The target was a DUF4157 domain-containing protein from Bacteroidota, or possibly one domain of it.

Target sequence: MKKVTIKENALVAKIAARVLKTDRVAIVFSRTIYLHHVSTKDFLRNTKWVLHELKHVQQYETVGTILFILRYSLLSLKYGYNNNPYELAACAAEQEDTLLNDYTLVY

Starting nanobody, numbered sequentially along the chain: DVQLVESGGGLVQPGGSLRLSCAASESIAGIPLLAWYRQGPGEQRELVAVIYKKGGTAYADSVKGRFTISRDNAKNMVYLLMSNLRPEDTAVYYCNRDESYPWGQGTQVTVSS

This is the structural model for those sequences.
């Protein structure tokens, strides 16, 4: 079982929240989910959100960390954030409960 | 609503093992998240382990590798298998869906040399 770590009050998530003009943020880097203004228990309770972020972990694993960041950034510039294929796949993953079985979350 | 009753607590020595049980009054098969919490003396209640409807799990780092949460939908039971127990695991343990639901009485676990 692959481990995914959750960290609260992360600086990178705080910066992302300011850029996106949003209060609550979860952002993935490799196998770590960074949270801003959301507690671990509230995040874990929101199953769709957990599945969304775990899809990003899977994308990091499939593509590789550096290449995924590059591809994600270029696709966001080309299509916009909301039409990025990686984001659309993460949204679709919100309906796939079995993704939770591929990882053990640790906080 | 679904009532959850905890049992299986007790006094154990450090390094010992214990299995907590959580009996549900109705089917748990459709409940998306079930969890164990604990509250030590003078502490706030903390989330220890989570199990999702299809078997995915989450653990606090302090118990990862020592505790195992499981659910048996056929028996309407949630379990917490605790191994390699430490004095800091001493607490009242609670089973719940989430904090918006009523808490049960809990079950006391005491780890003492």
């Amino acid at each position: 079982m692959k481990k995914v770590t959750i960290k609260e009050n992360a600086l990178v998530a705080k910066i992302a929240a300011r850029v996106l003009k949003t209060d609550r943020v979860a952002i993935v880097f490799s196998r770590t989910i960074y949270l801003h203004h959301v507690s671990t228990k509230d995040f874990l309770r929101n199953t769709k959100w957990v599945l969304h972020e775990l899809k990003h972990v899977q994308q990091y694993e499939t593509v590789g960390t550096i290449l995924f960041i590059l591809r994600y950034s270029l696709l966001s510039l080309k299509y916009g954030y909301n039409n990025n294929p990686y984001e659309l796949a993460a949204c679709a993953a919100e309906q796939e409960d079995t993704l939770l079985n591929d990882y053990t979350l640790v906080y | 609503d679904v009532q959850l009753v905890e049992s299986g607590g007790g006094l154990v020595q450090p390094g010992g093992s214990l299995r907590l049980s959580c009996a549900a009054s109705e089917s748990i098969a459709g409940i998306p998240l079930l969890a164990w919490y604990r509250q030590g003396p003078g502490e706030q209640r903390e989330l220890v382990a989570v199990i999702y409807k299809k078997g995915g799990t989450a653990y606090a780092d302090s118990v990862k590798g020592r505790f195992t949460i499981s659910r048996d939908n056929a028996k309407n039971m949630v379990y917490l298998l605790m191994s390699n127990l430490r004095p800091e695991d001493t607490a009242v343990y609670y089973c719940n869906r989430d904090e918006s639901y009523p808490w049960g009485q809990g079950t006391q676990v005491t780890v003492s040399s």

All structures and outcomes described here were computed, and none has been tested experimentally.

The first trial made the substitution p.Ala58Val in the binder's CDR2, where the alanine lay against Leu44 and Leu105 of the target. Predicted affinity was far lower, and the starting design remained the incumbent. The variant could not be placed reliably on the target. Valine branches right beside the backbone, so a space that suited a single methyl group was probably too tight for it.

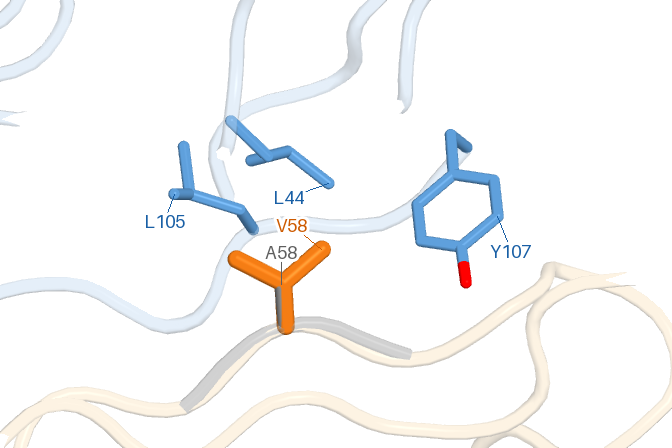
p.Ala58Val is overlaid on the incumbent's pose near Leu44, Leu105 and Tyr107, with the old side chain gray, the new one orange and target residues blue. Only one of the repeated predictions is pictured each time, with dashes for its possible hydrogen bonds; the text counts only contacts that most of the models share.

The second trial combined p.Leu33Asp with p.Tyr59Ala. Leu33, in CDR1, only grazed the target's Leu44 and Arg45. Tyr59, in CDR2, rested on the target's Thr104 and formed backbone-to-backbone hydrogen bonds with Leu105 and Tyr107. The calculation strongly disfavored the pair and gave no dependable binding geometry. A charge beside a leucine or the loss of the ring could have been responsible, and the trial did not separate them.

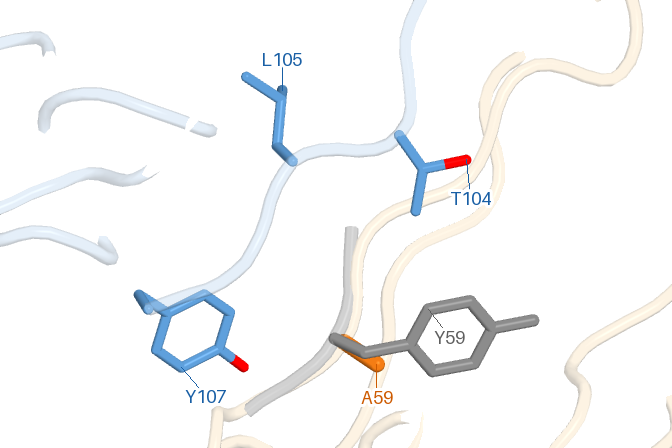
p.Tyr59Ala is superposed on the incumbent's pose, with the target's Thr104, Leu105 and Tyr107.

Next came p.Val50Tyr and p.Tyr52His, both in CDR2. Val50 made marginal contact with the target's Leu44, while Tyr52 hydrogen-bonded to the backbone of that leucine and packed against Thr47 and Leu100. Computed binding went down sharply, with no convincing complex. Histidine is shorter and more polar than tyrosine and may have failed to replace it, but a bulky ring at position 50 could also have crowded the interface.

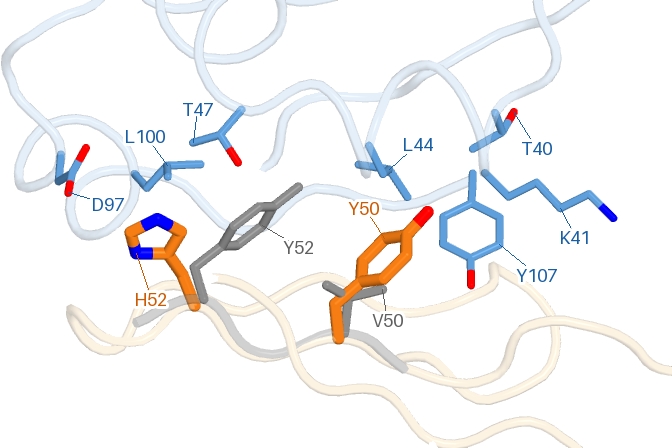
p.Val50Tyr and p.Tyr52His are overlaid on the incumbent's pose near the target's Leu44, Thr47, Leu100 and Tyr107.

Trial four paired p.Lys54Ala with p.Tyr101Ala. Lys54, in CDR2, used its backbone to hydrogen-bond to the target's Asn101, and the binder's Tyr101, in CDR3, had no lasting contact with the target. The predicted effect was strongly positive, and this variant became the incumbent. Ala54 kept the hydrogen bond and settled against the target's Asp97, Ala101 stayed clear of the interface, and the binder's Asp98 gained a backbone hydrogen bond to Arg45. A short side chain may have let CDR2 sit closer, though an indirect effect of trimming CDR3 was also possible, so neither substitution could take the credit alone.

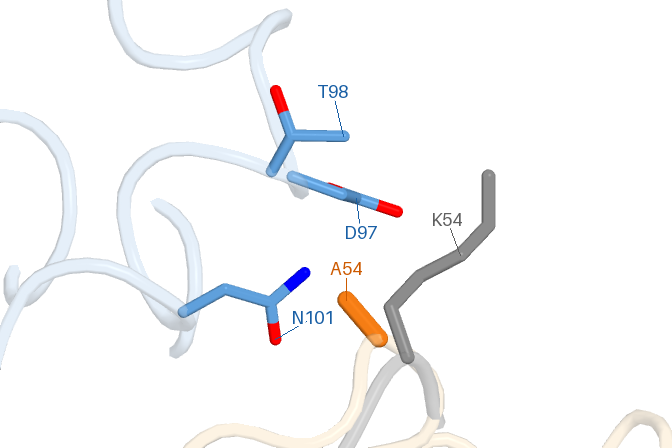
p.Lys54Ala is shown with the target's Asp97, Thr98 and Asn101.

The fifth trial introduced p.Leu33Pro. In the new incumbent, this CDR1 leucine leaned on the target's Arg45. Predicted affinity was higher, so the proline was carried forward with the two alanines. Pro33 only brushed the target's Leu44, Arg45 and Thr47. Elsewhere, the binder's Lys53 formed a salt bridge with the target's Asp97, while the binder's Asp98 lost its recently acquired hydrogen bond. Because proline restricts the backbone and made little contact itself, the benefit plausibly came from shaping the loops around it.

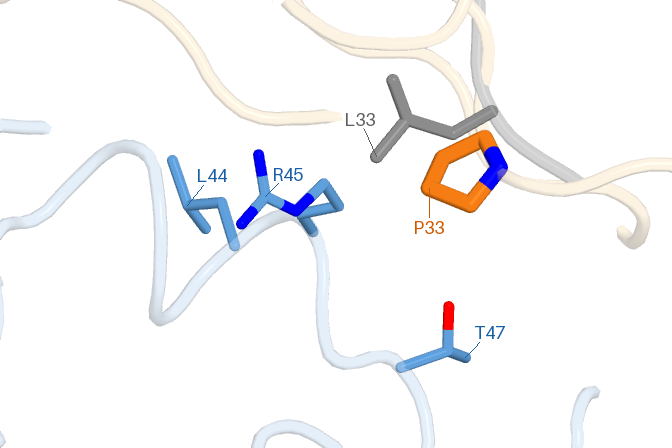
p.Leu33Pro is shown beside the target's Leu44, Arg45 and Thr47.

In trial six, p.Gly56Tyr replaced a CDR2 glycine whose backbone hydrogen-bonded to the target's Asn101. This was heavily disfavored by the calculation, which no longer settled on a clear complex. Glycine permits close approach and backbone angles that other residues adopt with difficulty, and a tyrosine may have interfered with either.

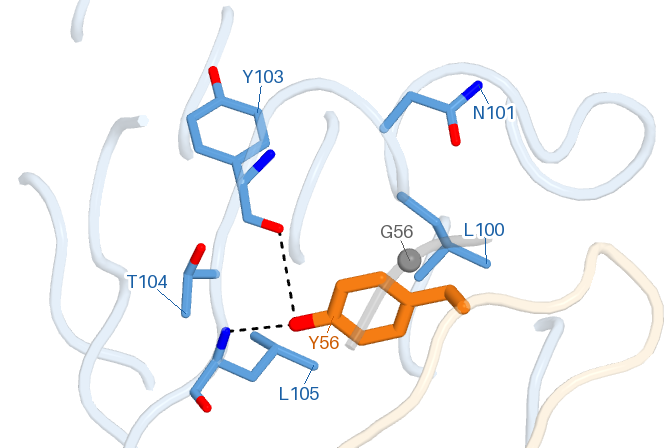
p.Gly56Tyr is drawn with the target's Leu100, Asn101, Tyr103, Thr104 and Leu105.

The seventh trial, p.Ala58Gly, removed the methyl group that met the target's Leu44 and Leu105. Computed binding went down, and the alanine was kept. Gly58 had only faint contact with Leu105 and Tyr107. The binder's Val48 gained a backbone hydrogen bond to Tyr107 and its Tyr52 reached Leu105, but these evidently did not compensate. Together with the valine result, this suggested a small hydrophobic space that glycine underfilled and valine overfilled.

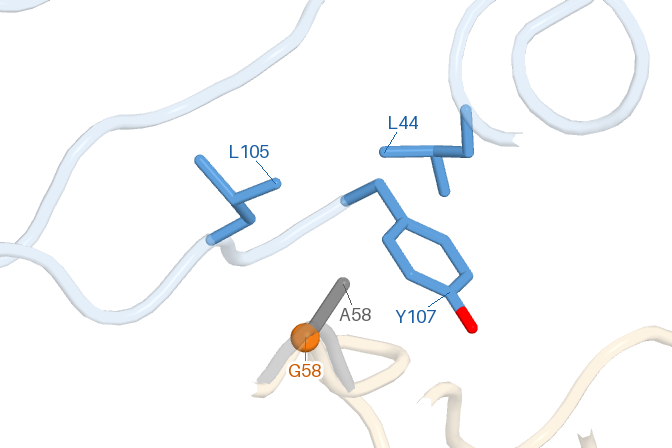
p.Ala58Gly is shown among the target's Leu44, Leu105 and Tyr107.

Trial eight tested p.Tyr59Arg, at the residue that lay on the target's Thr104 and paired through its backbone with Leu105 and Tyr107. The predicted effect was negative. Arg59 preserved the backbone pairing but lost the packing on Thr104. The binder's Val48 again bonded to Tyr107, and its Lys64 came close to the target's Lys3, a meeting of like charges. Adding another positive residue in this neighborhood may have been unfavorable.

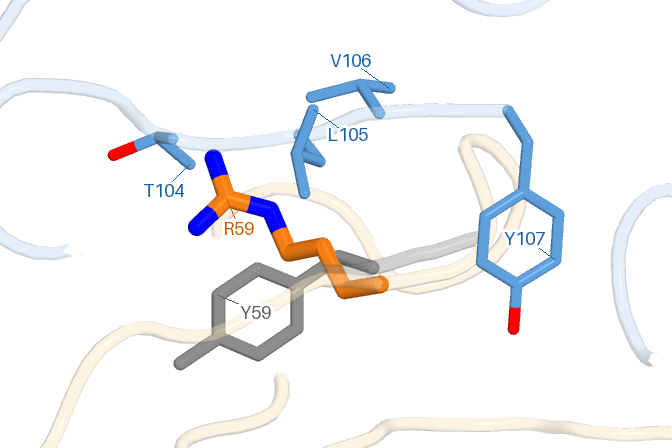
p.Tyr59Arg is shown along the target's Thr104, Leu105, Val106 and Tyr107.

The ninth trial joined p.Tyr52His to p.Thr57Lys. Tyr52 bonded to the target's Leu44 backbone and touched Thr47 and Leu100, and Thr57, also in CDR2, paired backbone to backbone with Leu105. Predicted affinity was much lower, and the binder's placement was uncertain. Histidine was again a suspect, but threonine favors the extended backbone that strand pairing requires, so its replacement may have contributed.

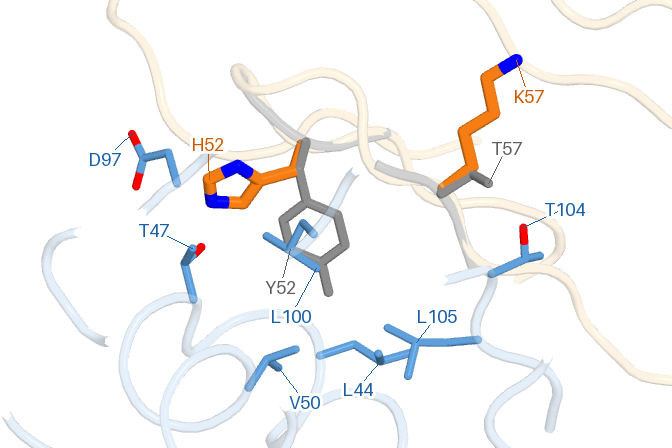
p.Tyr52His and p.Thr57Lys are laid onto the incumbent's pose near the target's Leu44, Thr47, Leu100 and Leu105.

Trial ten took a hydroxyl from one position and added one to another with p.Tyr52Phe and p.Ala58Ser. Both original residues contacted the target's Leu44, the tyrosine by a hydrogen bond and the alanine by packing. The predicted effect was strongly negative, and no reliable structure of the complex emerged. Phenylalanine cannot make that bond, and serine would bring a polar group between leucines, so either could have done the damage.

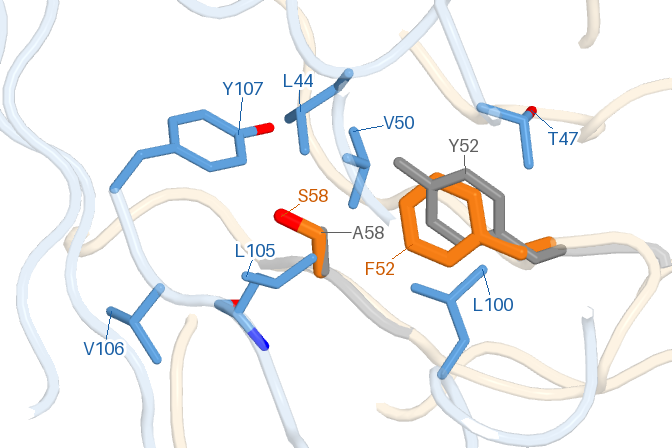
p.Tyr52Phe and p.Ala58Ser are superposed on the incumbent's pose, with the target's Leu44, Thr47, Leu100 and Leu105.

In trial eleven, p.Tyr59Val exchanged the ring resting on the target's Thr104 for a compact, branched side chain. Computed binding was essentially unchanged, and the incumbent stayed. Val59 retained the backbone bonds to Leu105 and Tyr107 without packing on Thr104, and the binder's Val48 and Ala58 both gained contact with Tyr107. The binder's Lys64 approached the target's Lys3 here too. Neither that approach nor the lost packing could therefore explain the arginine result alone. More likely, this position suited uncharged residues that favor a strand, as tyrosine and valine both do.

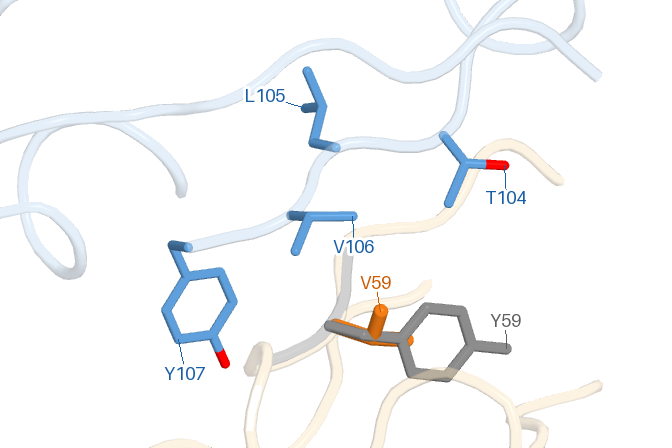
p.Tyr59Val is drawn beside the target's Thr104, Leu105, Val106 and Tyr107.

The twelfth trial combined p.Tyr52Phe with p.Ala58Gly, removing the hydroxyl that reached the target's Leu44 backbone and the methyl that met Leu44 and Leu105. Predicted affinity was far lower. Phe52 packed against Leu44, Leu100 and Leu105 but made no hydrogen bond, and Gly58 again just skimmed Leu105 and Tyr107. Since the glycine alone had cost less, the extra loss pointed to the tyrosine hydroxyl, at least in this background. Hydrophobic contact apparently could not stand in for it.

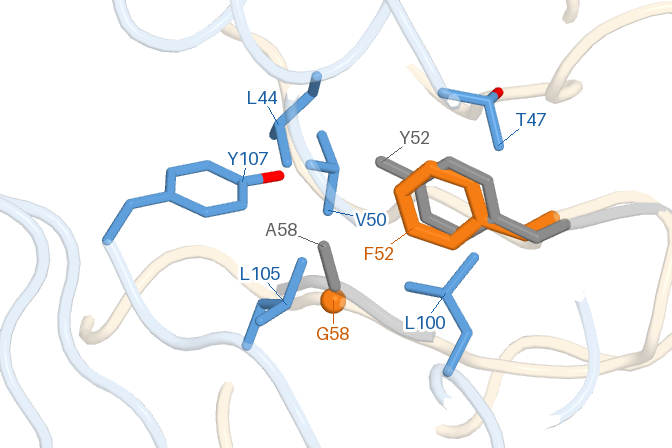
p.Tyr52Phe and p.Ala58Gly are shown with the target's Leu44, Thr47, Leu100, Leu105 and Tyr107.

Trial thirteen made p.Tyr52Met by itself, at the residue linking the target's Leu44 backbone with Thr47 and Leu100. The calculation disfavored it by a wide margin and found no trustworthy arrangement of the two chains. With no second substitution involved, the loss belonged to position 52. Methionine is hydrophobic but flexible, and it probably fell short because it offered neither a flat ring nor a hydrogen-bond donor.

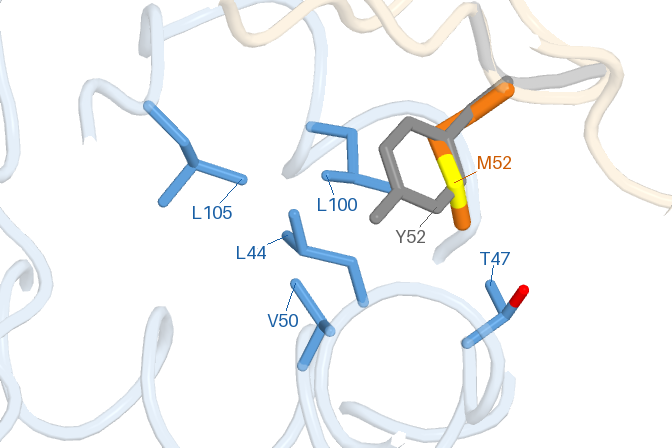
p.Tyr52Met is overlaid on the incumbent's pose near the target's Leu44, Thr47, Val50 and Leu100.

Trial fourteen brought together p.Tyr52Arg and p.Glu99His. Tyr52 sat against the target's Thr47 and Leu100, and Glu99, in CDR3, packed against the target's Lys41 and formed a salt bridge with it. Computed binding went down steeply, leaving the docking unresolved. Arginine can donate hydrogen bonds, but it would put a charge into largely nonpolar surroundings, and histidine would give up the negative charge facing Lys41. Their separate costs remained unknown.

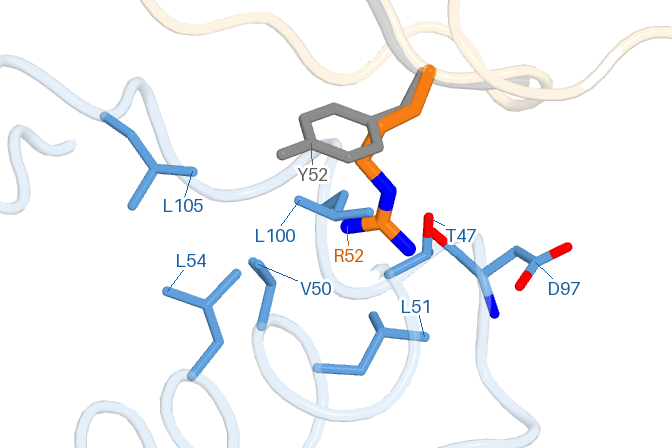
p.Tyr52Arg is laid onto the incumbent's pose near the target's Thr47, Val50, Asp97 and Leu100.

The fifteenth trial consisted of p.Val50Thr and p.Gly56Arg. The valine lightly touched the target's Leu44, and the glycine's backbone bonded to Asn101. The predicted effect was negative and large, with no well-defined complex. Threonine resembles valine in shape, whereas arginine, like the tyrosine tried earlier, adds considerable bulk at position 56. That made the glycine's loss the likelier cause, although added polarity at position 50 could not be excluded.

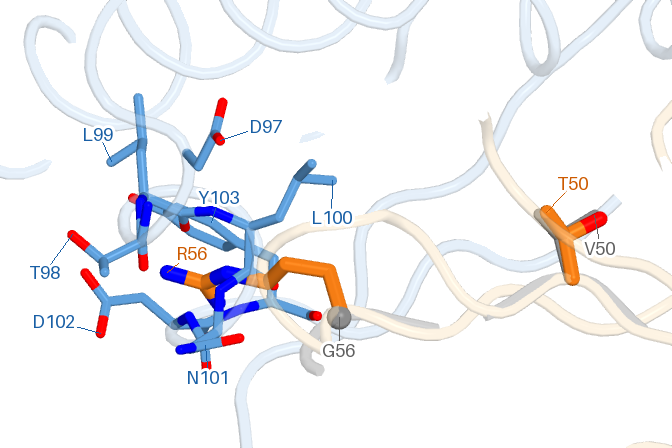
p.Val50Thr and p.Gly56Arg are superposed on the incumbent's pose, with target residues Asp97 through Tyr103.

Trial sixteen paired p.Tyr52Ser with p.Gly55Phe. Tyr52 supplied the hydrogen bond to the target's Leu44, while Gly55, further along CDR2, was only just in contact with Asn101. Predicted affinity was very much lower, and the binder found no definite position. Serine's hydroxyl probably lay too near the backbone to reach as far as tyrosine's, and phenylalanine may additionally have distorted the glycine-rich turn.

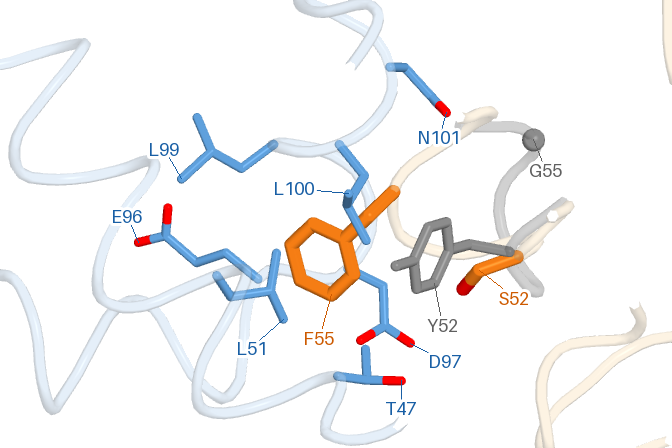
p.Tyr52Ser and p.Gly55Phe are overlaid on the incumbent's pose near the target's Thr47, Asp97, Leu100 and Asn101.

In trial seventeen, p.Pro33Asp accompanied p.Tyr52His. The proline lay at the fringe of the target's Leu44, Arg45 and Thr47, and the tyrosine engaged Leu44, Thr47 and Leu100. The pair was strongly disfavored by the calculation and yielded no credible complex. Any attraction between the aspartate and Arg45 was evidently insufficient. Histidine at 52 had now accompanied a large predicted loss with three different partners, which implicated it without isolating it.

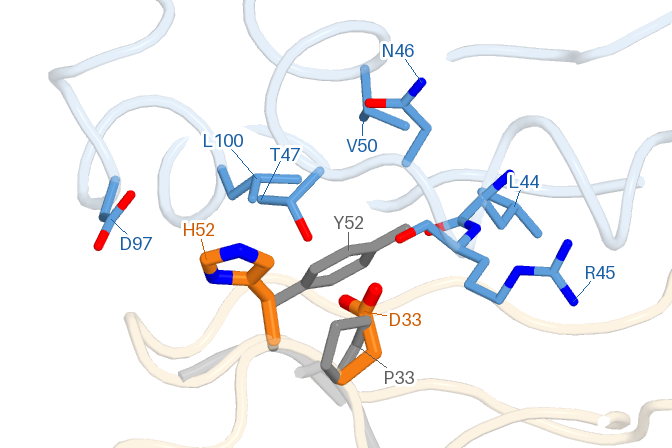
p.Pro33Asp and p.Tyr52His are laid onto the incumbent's pose near the target's Leu44, Arg45, Thr47 and Leu100.

The eighteenth trial made the single substitution p.Tyr52Asp, removing the ring that met the target's Thr47 and Leu100 and the hydroxyl that bonded to Leu44. Computed binding went down drastically, and no pose could be assigned with confidence. Aspartate is short and normally cannot donate a hydrogen bond. It probably left the nonpolar surface unfilled while bringing a negative charge near the target's Asp97.

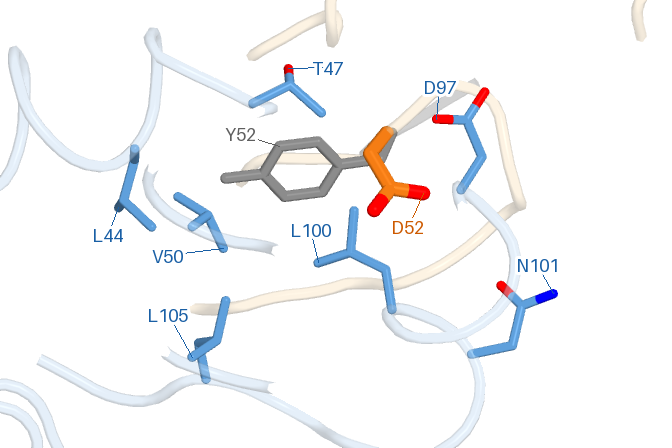
p.Tyr52Asp is superposed on the incumbent's pose, with the target's Leu44, Thr47, Asp97 and Leu100.

The best design overall was thus the incumbent from the fifth trial, carrying p.Leu33Pro, p.Lys54Ala and p.Tyr101Ala. Its predicted affinity was far higher than that of the starting nanobody, and its interface was modelled with confidence.

Final sequence: DVQLVESGGGLVQPGGSLRLSCAASESIAGIPPLAWYRQGPGEQRELVAVIYKAGGTAYADSVKGRFTISRDNAKNMVYLLMSNLRPEDTAVYYCNRDESAPWGQGTQVTVSS

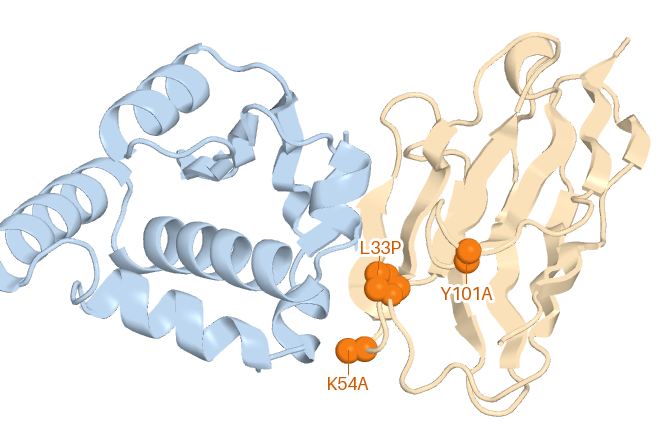
The whole final complex is shown with the target pale blue, the binder pale orange and the side chains that differ from the start as orange spheres.

For this target, the predictions favored an interface built around CDR2. The binder's Thr57 and Tyr59 paired through their backbones with the target's terminal stretch at Leu105 and Tyr107, and framework residues Leu47, Ala60, Asp61 and Lys64 packed along the same segment. Position 59 accepted tyrosine or valine but fared worse with arginine. The side-chain preferences were stricter nearby: tyrosine at 52, with a ring for Thr47 and Leu100 and a hydroxyl for the Leu44 backbone; alanine at 58, between Leu44 and Leu105; and glycine at 56, beside Asn101.

Around this core, the calculations favored proline at 33 and the alanines at 54 and 101 as a pair. The best design also matched charges, with the binder's Lys53 facing the target's Asp97 and its Glu99 facing Lys41, although neither residue was tested alone. The predictions argued against replacing Tyr52, adding bulk at 56, making 58 larger or smaller, and putting a positive charge at 59.